Mutating a nanobody against a DUF6883 domain

The surface this nanobody covers belongs to a DUF6883 domain-containing protein from Phenylobacterium sp. It combines strands bearing hydrophobic side chains, helical segments rich in positive charge, and loops that present acidic and aromatic residues.

Target sequence: MRLPKGELAIVDDRKVIDYLLSSTHPIGRHKAQVFKSALGLTAEGAFFFKDELRRAAIEGEAEITGQDAYGVRFRIDFQLTLNSKTAVIRSAWLSPATDQPPVFLTAFVV

Starting nanobody (VHH): DVQLQESGGGLVQAGGSLRLSCAASGSDLIDYFVGWWRQAPGKEREFVARIYAGRHIYLADSVKGRFTISIDSAENTLALQMNRLKPEDTAVYYCFAIDEDSYWGQGTQVTVSS

Computed backbone of the complex, before any changes:
């Protein structure tokens, strides 16, 4: 299925730059190491990565991974090619129960 | 692993105020989609308020203008300031935090007497 209101999805710069692509974040640095080794993707590629995440939110095949009082969690897997390398990215999104736009939660290389 | 502990509940007269707090360990709340939901006896869970990435706030219509949500980054706590409380606000209040998994606390009872 498509992510509900995926064209309005929020991908906050903090989640991408200061968490997923941060070499110093206490938790995110482990994901950042994998993005770098698999794709050469670092904080310098943050705008590219945000654009790809927004494209996935609009065009990707969304699968429900959980549902509770605060919303529905979705998974979208998509291919990403950068620096002549290709990887599958698993992204997680939340569609809030309040009919608000979905938000980007996290991503990692599969 | 994230552990969440709610506090600040109690008995208050209608029109009064309470401040709920949710202390987190194991992660920084500002990195999460975090918020509050509540459940009254015999009712379904009801969304109350949330804050995403420390800056994207949304409040349920039923509490808008009366409740305020915030994160104290230094103390790593999520707060819910509840003003002009009504008997219909009586419920167990739960904080939650979401990334690729969801986490919630044990709840704190809020009782508003008329």

All structures and effects on binding here come from computer modelling, with nothing measured. Residues are numbered sequentially along each chain, without an antibody numbering scheme. Each variant is made from, and compared with, the incumbent, the highest-ranking design at that point. Mutations are always in the binder.

1. What happens with I98L, which exchanges a CDR3 isoleucine for its isomer? Result: The variant ranks lower. In the starting design, I98 rests against the target's Y70 and L94. With leucine the complex cannot be modelled reliably, so there are no new contacts to examine. The side chains are equal in size, which suggests that the position of the branch matters.

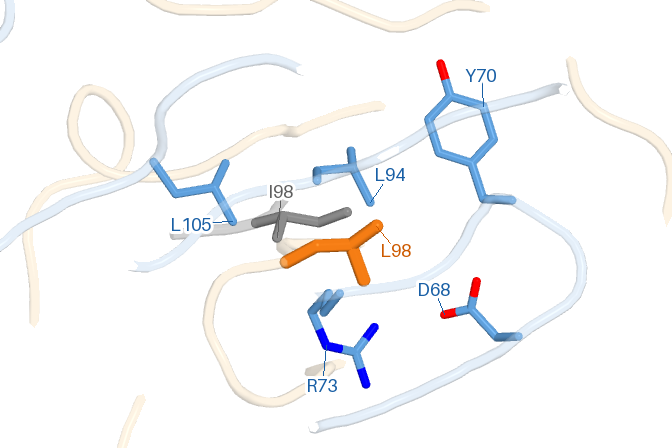
I98L beside target D68, Y70, R73, L94 and L105, with the old side chain in gray, the new one in orange and target residues in blue. Here and below, any dashes link polar atoms that lie close in one sampled model; the text counts only contacts that most of the models share.

2. How does H56K, in CDR2, fare? Result: It is predicted to bind more weakly. H56 lies against target I10 and hydrogen-bonds to target D12. Lysine might seem a natural partner for that aspartate, but this variant yields no trustworthy binding arrangement. A compact ring may serve both neighbours in a way that a flexible chain cannot.

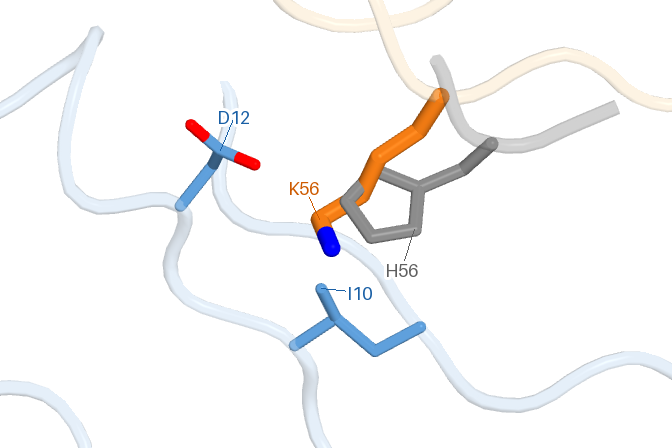
H56K with target I10 and D12.

3. What does S102G do by removing a CDR3 side chain? Result: The ranking hardly moves. Serine touches target Y70 and hydrogen-bonds to it, whereas glycine only grazes target Y70 and R73. Elsewhere, binder W37 picks up target D68. Either the serine's hydrogen bond is worth little or the new contact offsets its loss.

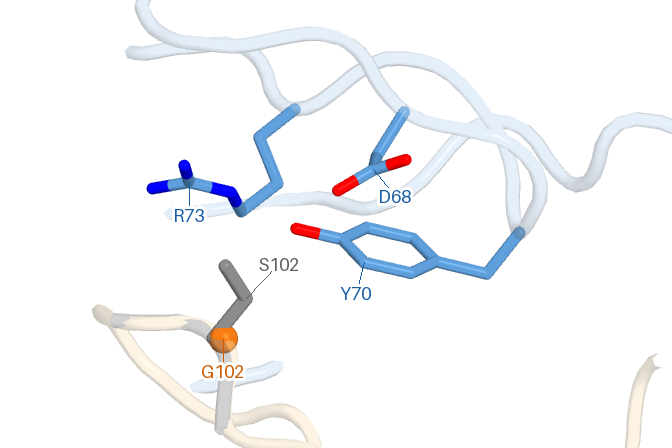
S102G with target D68, Y70 and R73.

4. And Y58F, which takes the hydroxyl off a CDR2 tyrosine? Result: Predicted binding is essentially unchanged. Both rings sit against target T98 and Q100, and binder D31 adds a contact with target Y19. The hydroxyl appears dispensable.

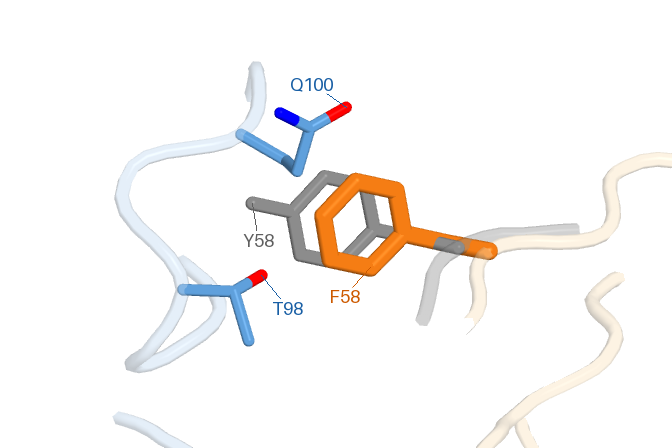
Y58F with target T98 and Q100.

5. What about Y52L, at another CDR2 tyrosine? Result: This variant ranks far lower. Y52 fits among target I10, D12, K15 and V103 and hydrogen-bonds to the backbone of target F104. The leucine variant has no dependable modelled pose. Leucine is still hydrophobic, but it probably lacks the reach to fill this site, and its side chain cannot form a hydrogen bond.

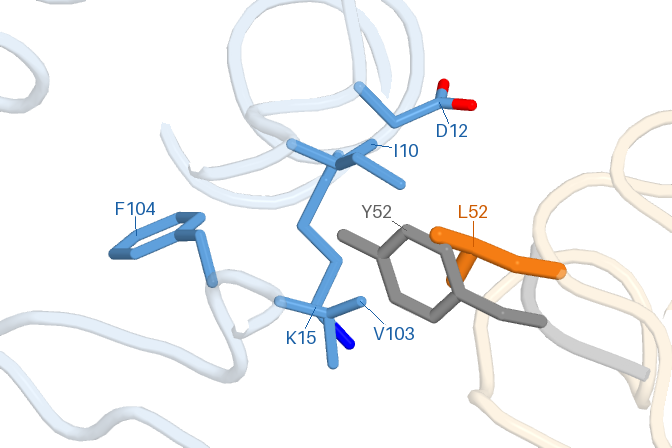
Y52L with target I10, D12, K15, V103 and F104.

6. Does Y103F, at the end of CDR3, make a difference? Result: It ranks about level with the incumbent. The tyrosine only brushes target Y70, and the phenylalanine has no consistent partner. Elsewhere, binder D31 gains target Y19 and binder E100 gains target F108, while binder Y52 loses target I10. Position 103 seems to lie at the margin of the interface.

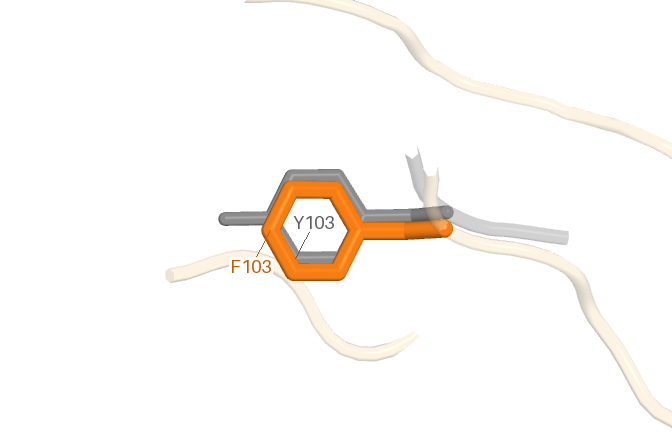
Y103F, with no target residue close enough to be drawn.

7. What follows from D28T, which removes a negative charge from CDR1? Result: The variant is predicted to bind more tightly and becomes the incumbent. The aspartate has no lasting contact with the target, whereas threonine settles against target H25. Binder D31 also gains target Y19, and binder Y52 loses target I10. Those shifts occur with Y103F too, without benefit, so the contact with the histidine is the likelier explanation.

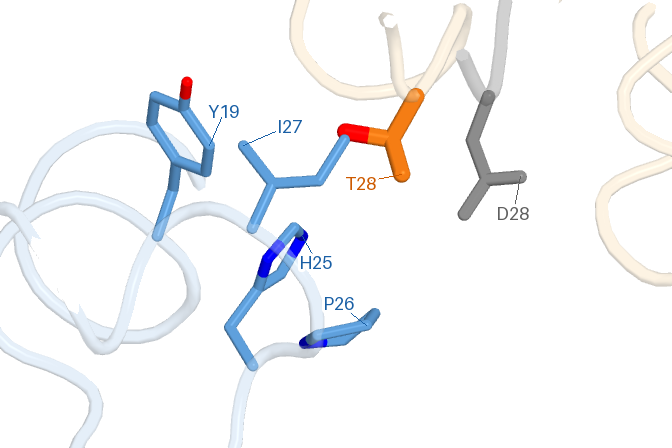
D28T with target Y19, H25, P26 and I27.

8. How does I30S, further along CDR1, compare? Result: Predicted binding is much weaker. Isoleucine leans on target R14. Serine hydrogen-bonds to that arginine instead, and binder T28 loses its contact with target H25. The isoleucine may both cover the arginine and hold CDR1 in shape, so a new hydrogen bond need not repay the loss of nonpolar bulk.

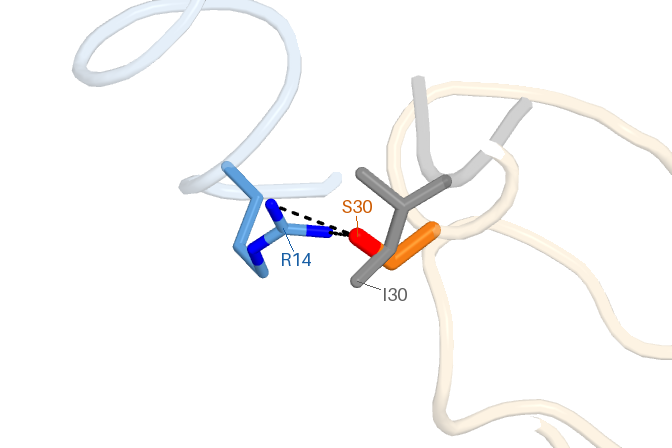
I30S with target R14.

9. Where does I98M, with its long, unbranched side chain, land? Result: It ranks below the incumbent. I98 now touches target Y70, R73 and L94, and methionine keeps these while reaching target L105 as well. The contacts therefore do not explain the decline. Like leucine, methionine lacks a branch at the beta carbon, next to the backbone, and such a branch may help shape this stretch of CDR3.

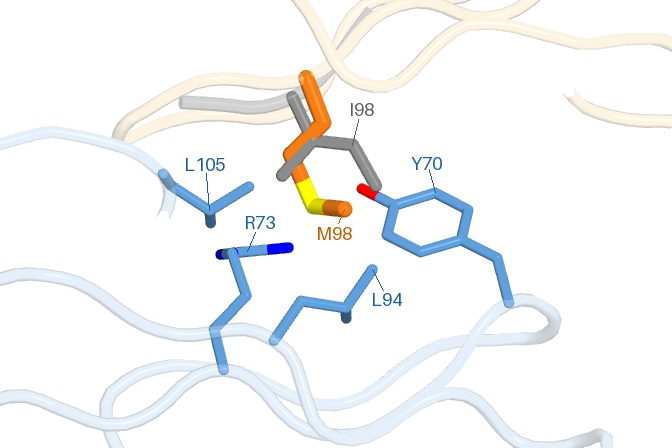
I98M with target Y70, R73, L94 and L105.

10. What is the effect of R55L, a change from charged to hydrophobic in CDR2? Result: The variant is predicted to bind worse. Arginine forms a salt bridge with target D12, while leucine makes only glancing contact with it. Losing the pairing of opposite charges is the probable cost.

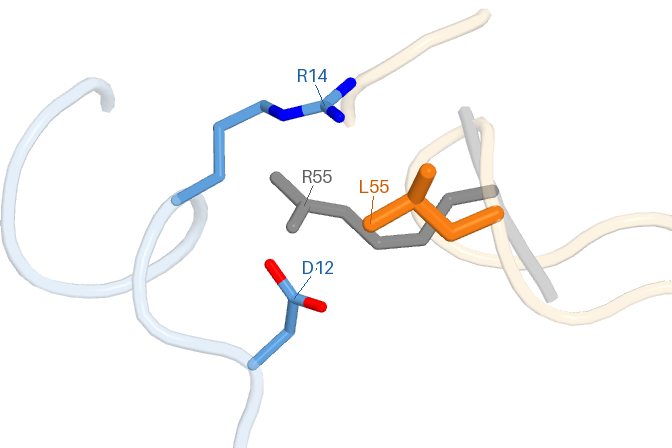
R55L with target D12 and R14.

11. What about I98V, which shortens the CDR3 isoleucine by one carbon? Result: It ranks higher, and the mutation is kept alongside D28T. Valine stays against target Y70 and R73 but no longer reaches target L94. Meanwhile, binder W104 hydrogen-bonds to target D68 and meets target A69, and binder D31 rests against target H25. Unlike leucine and methionine, valine retains the beta branch, and its smaller size may let neighbouring residues seat more closely.

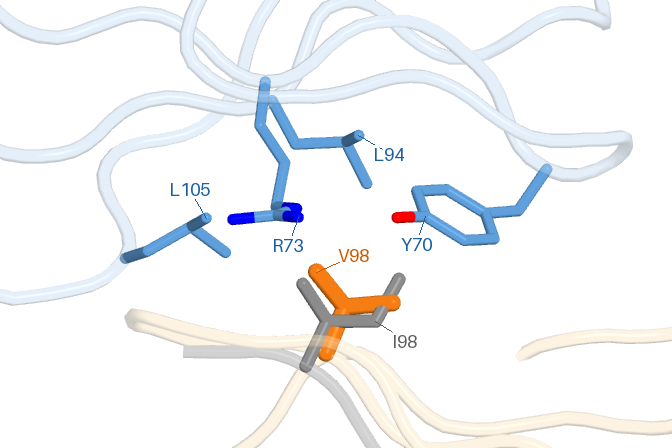
I98V with target Y70, R73, L94 and L105.

12. How does the design respond to S102P, a proline in CDR3? Result: It is predicted to bind far more tightly, making D28T+I98V+S102P the incumbent. The serine's hydrogen bond to target Y70 goes, and the proline ring lies against target Y70 and R73. Binder V98 gives up those same residues, and binder W104 loses some contact with target D68. In exchange, binder T28 hydrogen-bonds to target H25, binder W37 hydrogen-bonds to the backbone of target A69, and binder D31 reaches target R14. Since glycine makes little difference here, the gain plausibly comes from proline's nonpolar ring, its rigidity, or both.

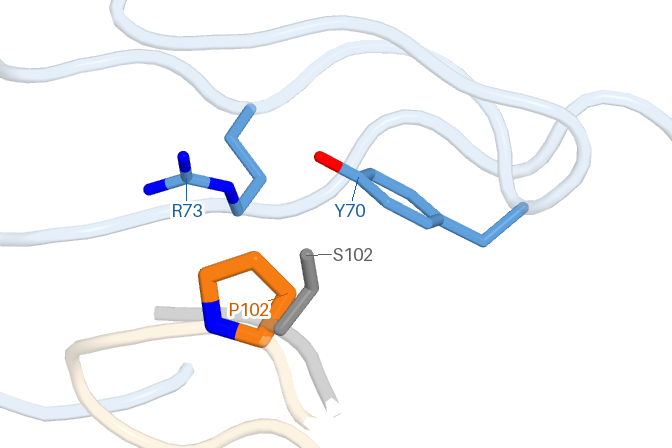
S102P with target Y70 and R73.

13. What happens when D99G strips a CDR3 aspartate back to glycine? Result: The ranking falls sharply. D99 forms salt bridges with target K15 and K31, hydrogen-bonds to target Y19, and touches target T106. Glycine merely skims target R73 and L105. Binder W37 and D31 also lose contacts, and although binder R45 pairs with target D68 and binder V98 returns to target Y70 and R73, this does not compensate. The aspartate appears to anchor CDR3 to the target's lysines.

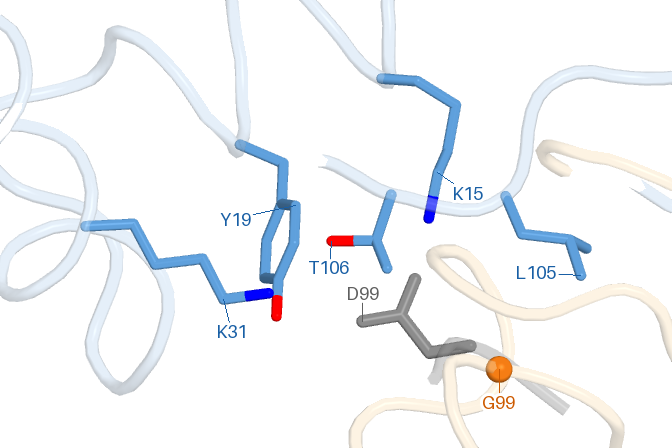
D99G with target K15, Y19, K31, L105 and T106.

14. What does Y58Q do by replacing a CDR2 ring with an amide? Result: The variant ranks much the same. Glutamine keeps the contacts with target T98 and Q100 and adds a hydrogen bond to the threonine, while binder A53 loses target R14. An aromatic ring seems unnecessary against this polar loop.

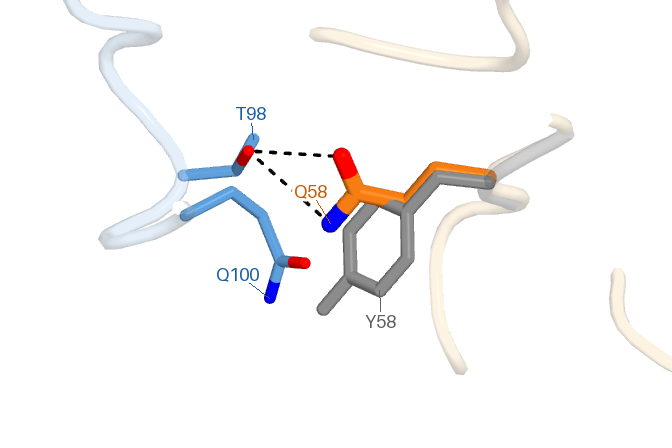
Y58Q with target T98 and Q100.

15. How does Y52N, a small polar residue in CDR2, turn out? Result: It is predicted to bind far worse. In the incumbent, the tyrosine touches target I10, D12, K15, V103 and F104 and still hydrogen-bonds to the backbone of the last. With asparagine, as with leucine, the modelled placement of the binder is uncertain. Neither smaller substitute, polar or hydrophobic, seems able to span the site.

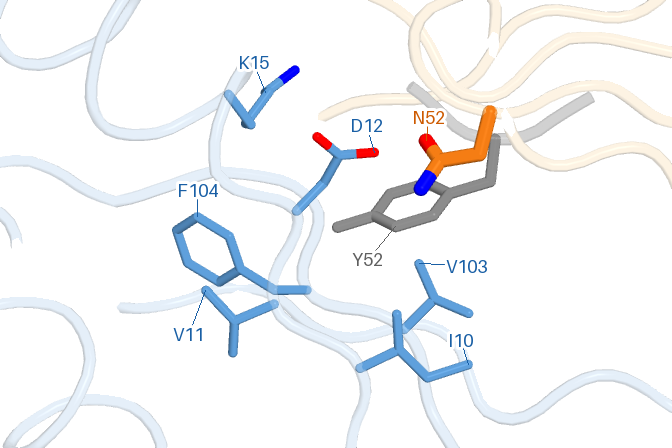
Y52N with target I10, V11, D12, K15, V103 and F104.

16. And R55K, which swaps one basic residue for another? Result: There is no appreciable change in rank. Lysine preserves the salt bridge to target D12 and avoids the arginine's close approach to the like-charged target R14, which now pairs with binder D31. Set beside R55L, this suggests that the positive charge matters more than which residue carries it.

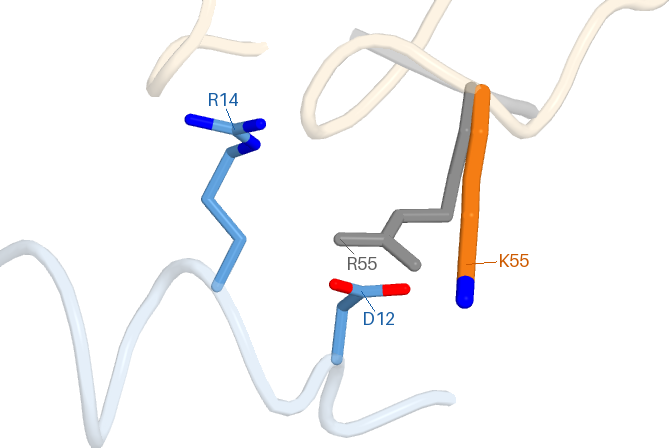
R55K with target D12 and R14.

17. What comes of D99S, which puts a hydroxyl in place of the CDR3 carboxylate? Result: The variant ranks worse, though by less than D99G. Serine hydrogen-bonds to target K15, but the salt bridges and the contacts with target Y19 and T106 disappear. Binder I30, D31 and A53 also lose contact with target R14. A neutral polar group seems to do only part of the aspartate's job.

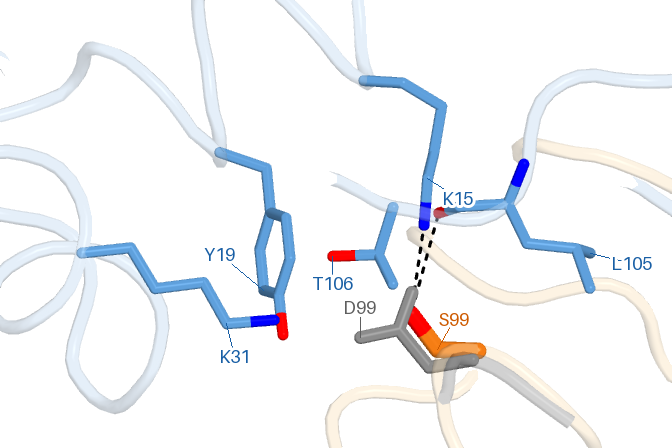
D99S with target K15, Y19, K31, L105 and T106.

18. Does Y58H, a smaller ring in CDR2, change the picture? Result: It is predicted to bind about as well as the incumbent. Histidine lies against target T98 and Q100, just as tyrosine, phenylalanine and glutamine do. Each of these side chains apparently covers the loop adequately.

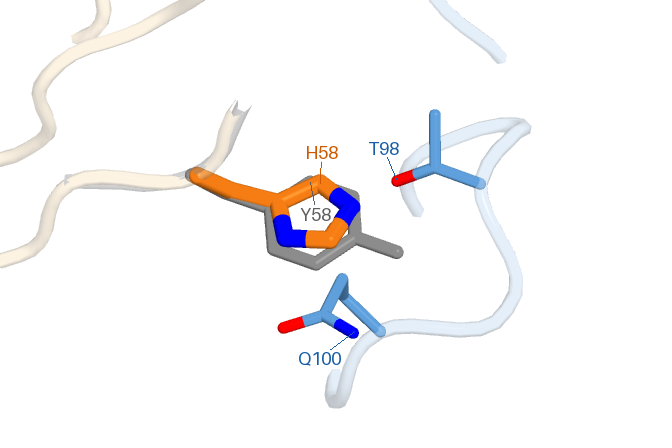
Y58H with target T98 and Q100.

19. What about A53E, which adds length and negative charge to CDR2? Result: It ranks far worse. Alanine nestles among target D12, R14 and K15, its backbone hydrogen-bonding to the arginine. Glutamate keeps that bond and gains a salt bridge to target K15, but it also brings its charge close to target D12. Binder R50 gains a hydrogen bond to target Q100, while binder T28 loses its bond to target H25, and binder D31 and Y52 lose target R14 and K15, respectively. Repulsion and crowding probably outweigh the new salt bridge.

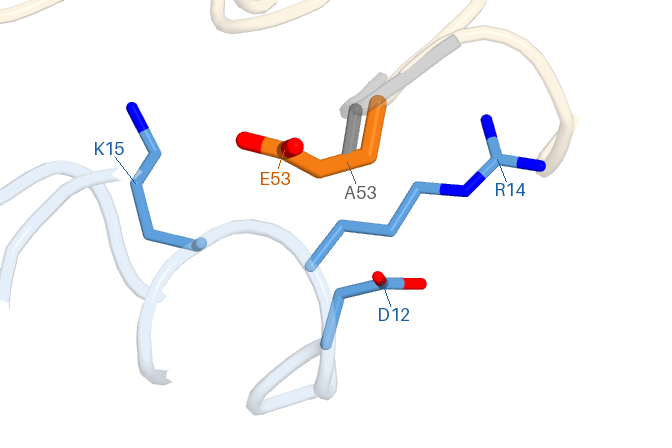
A53E with target D12, R14 and K15.

The best design overall is D28T+I98V+S102P. It is predicted to bind far better than the starting nanobody, and its interface is modelled with confidence.

Final sequence: DVQLQESGGGLVQAGGSLRLSCAASGSTLIDYFVGWWRQAPGKEREFVARIYAGRHIYLADSVKGRFTISIDSAENTLALQMNRLKPEDTAVYYCFAVDEDPYWGQGTQVTVSS

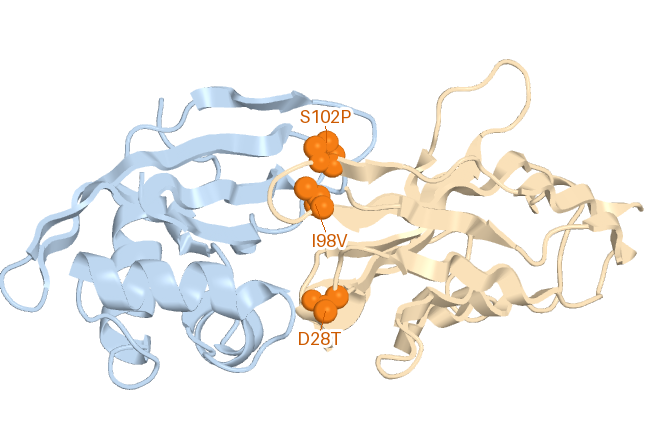
The whole final complex, with the target in pale blue, the binder in pale orange and the side chains that differ from the start as orange spheres.

What, then, does this target want from a binder? The predictions favor keeping the anchors: tyrosine at binder position 52, reaching the backbone of target F104, and aspartate at 99, facing target K15, Y19 and K31. Around target D12 they favor arginine or lysine at binder position 55, histidine at 56 and a small alanine at 53. In CDR1 they favor threonine at 28 against target H25 and isoleucine at 30 against target R14.

In CDR3, the predicted preference is for a small beta-branched valine at 98 and a proline at 102, the latter covering target Y70 and R73. Binder position 58 accepts every substitute tried, and 103 accepts phenylalanine. Binder D31, F33, W37, F47, F96 and W104 also contribute contacts, but they are never mutated, so their importance is untested.

The predictions argue against smaller residues at binder position 52, loss of charge at 55 or 99, glutamate at 53, lysine at 56, serine at 30, and leucine or methionine at 98. On this surface, they favor an added contact, hydrogen bond or salt bridge only when the side chain making it also fits its surroundings.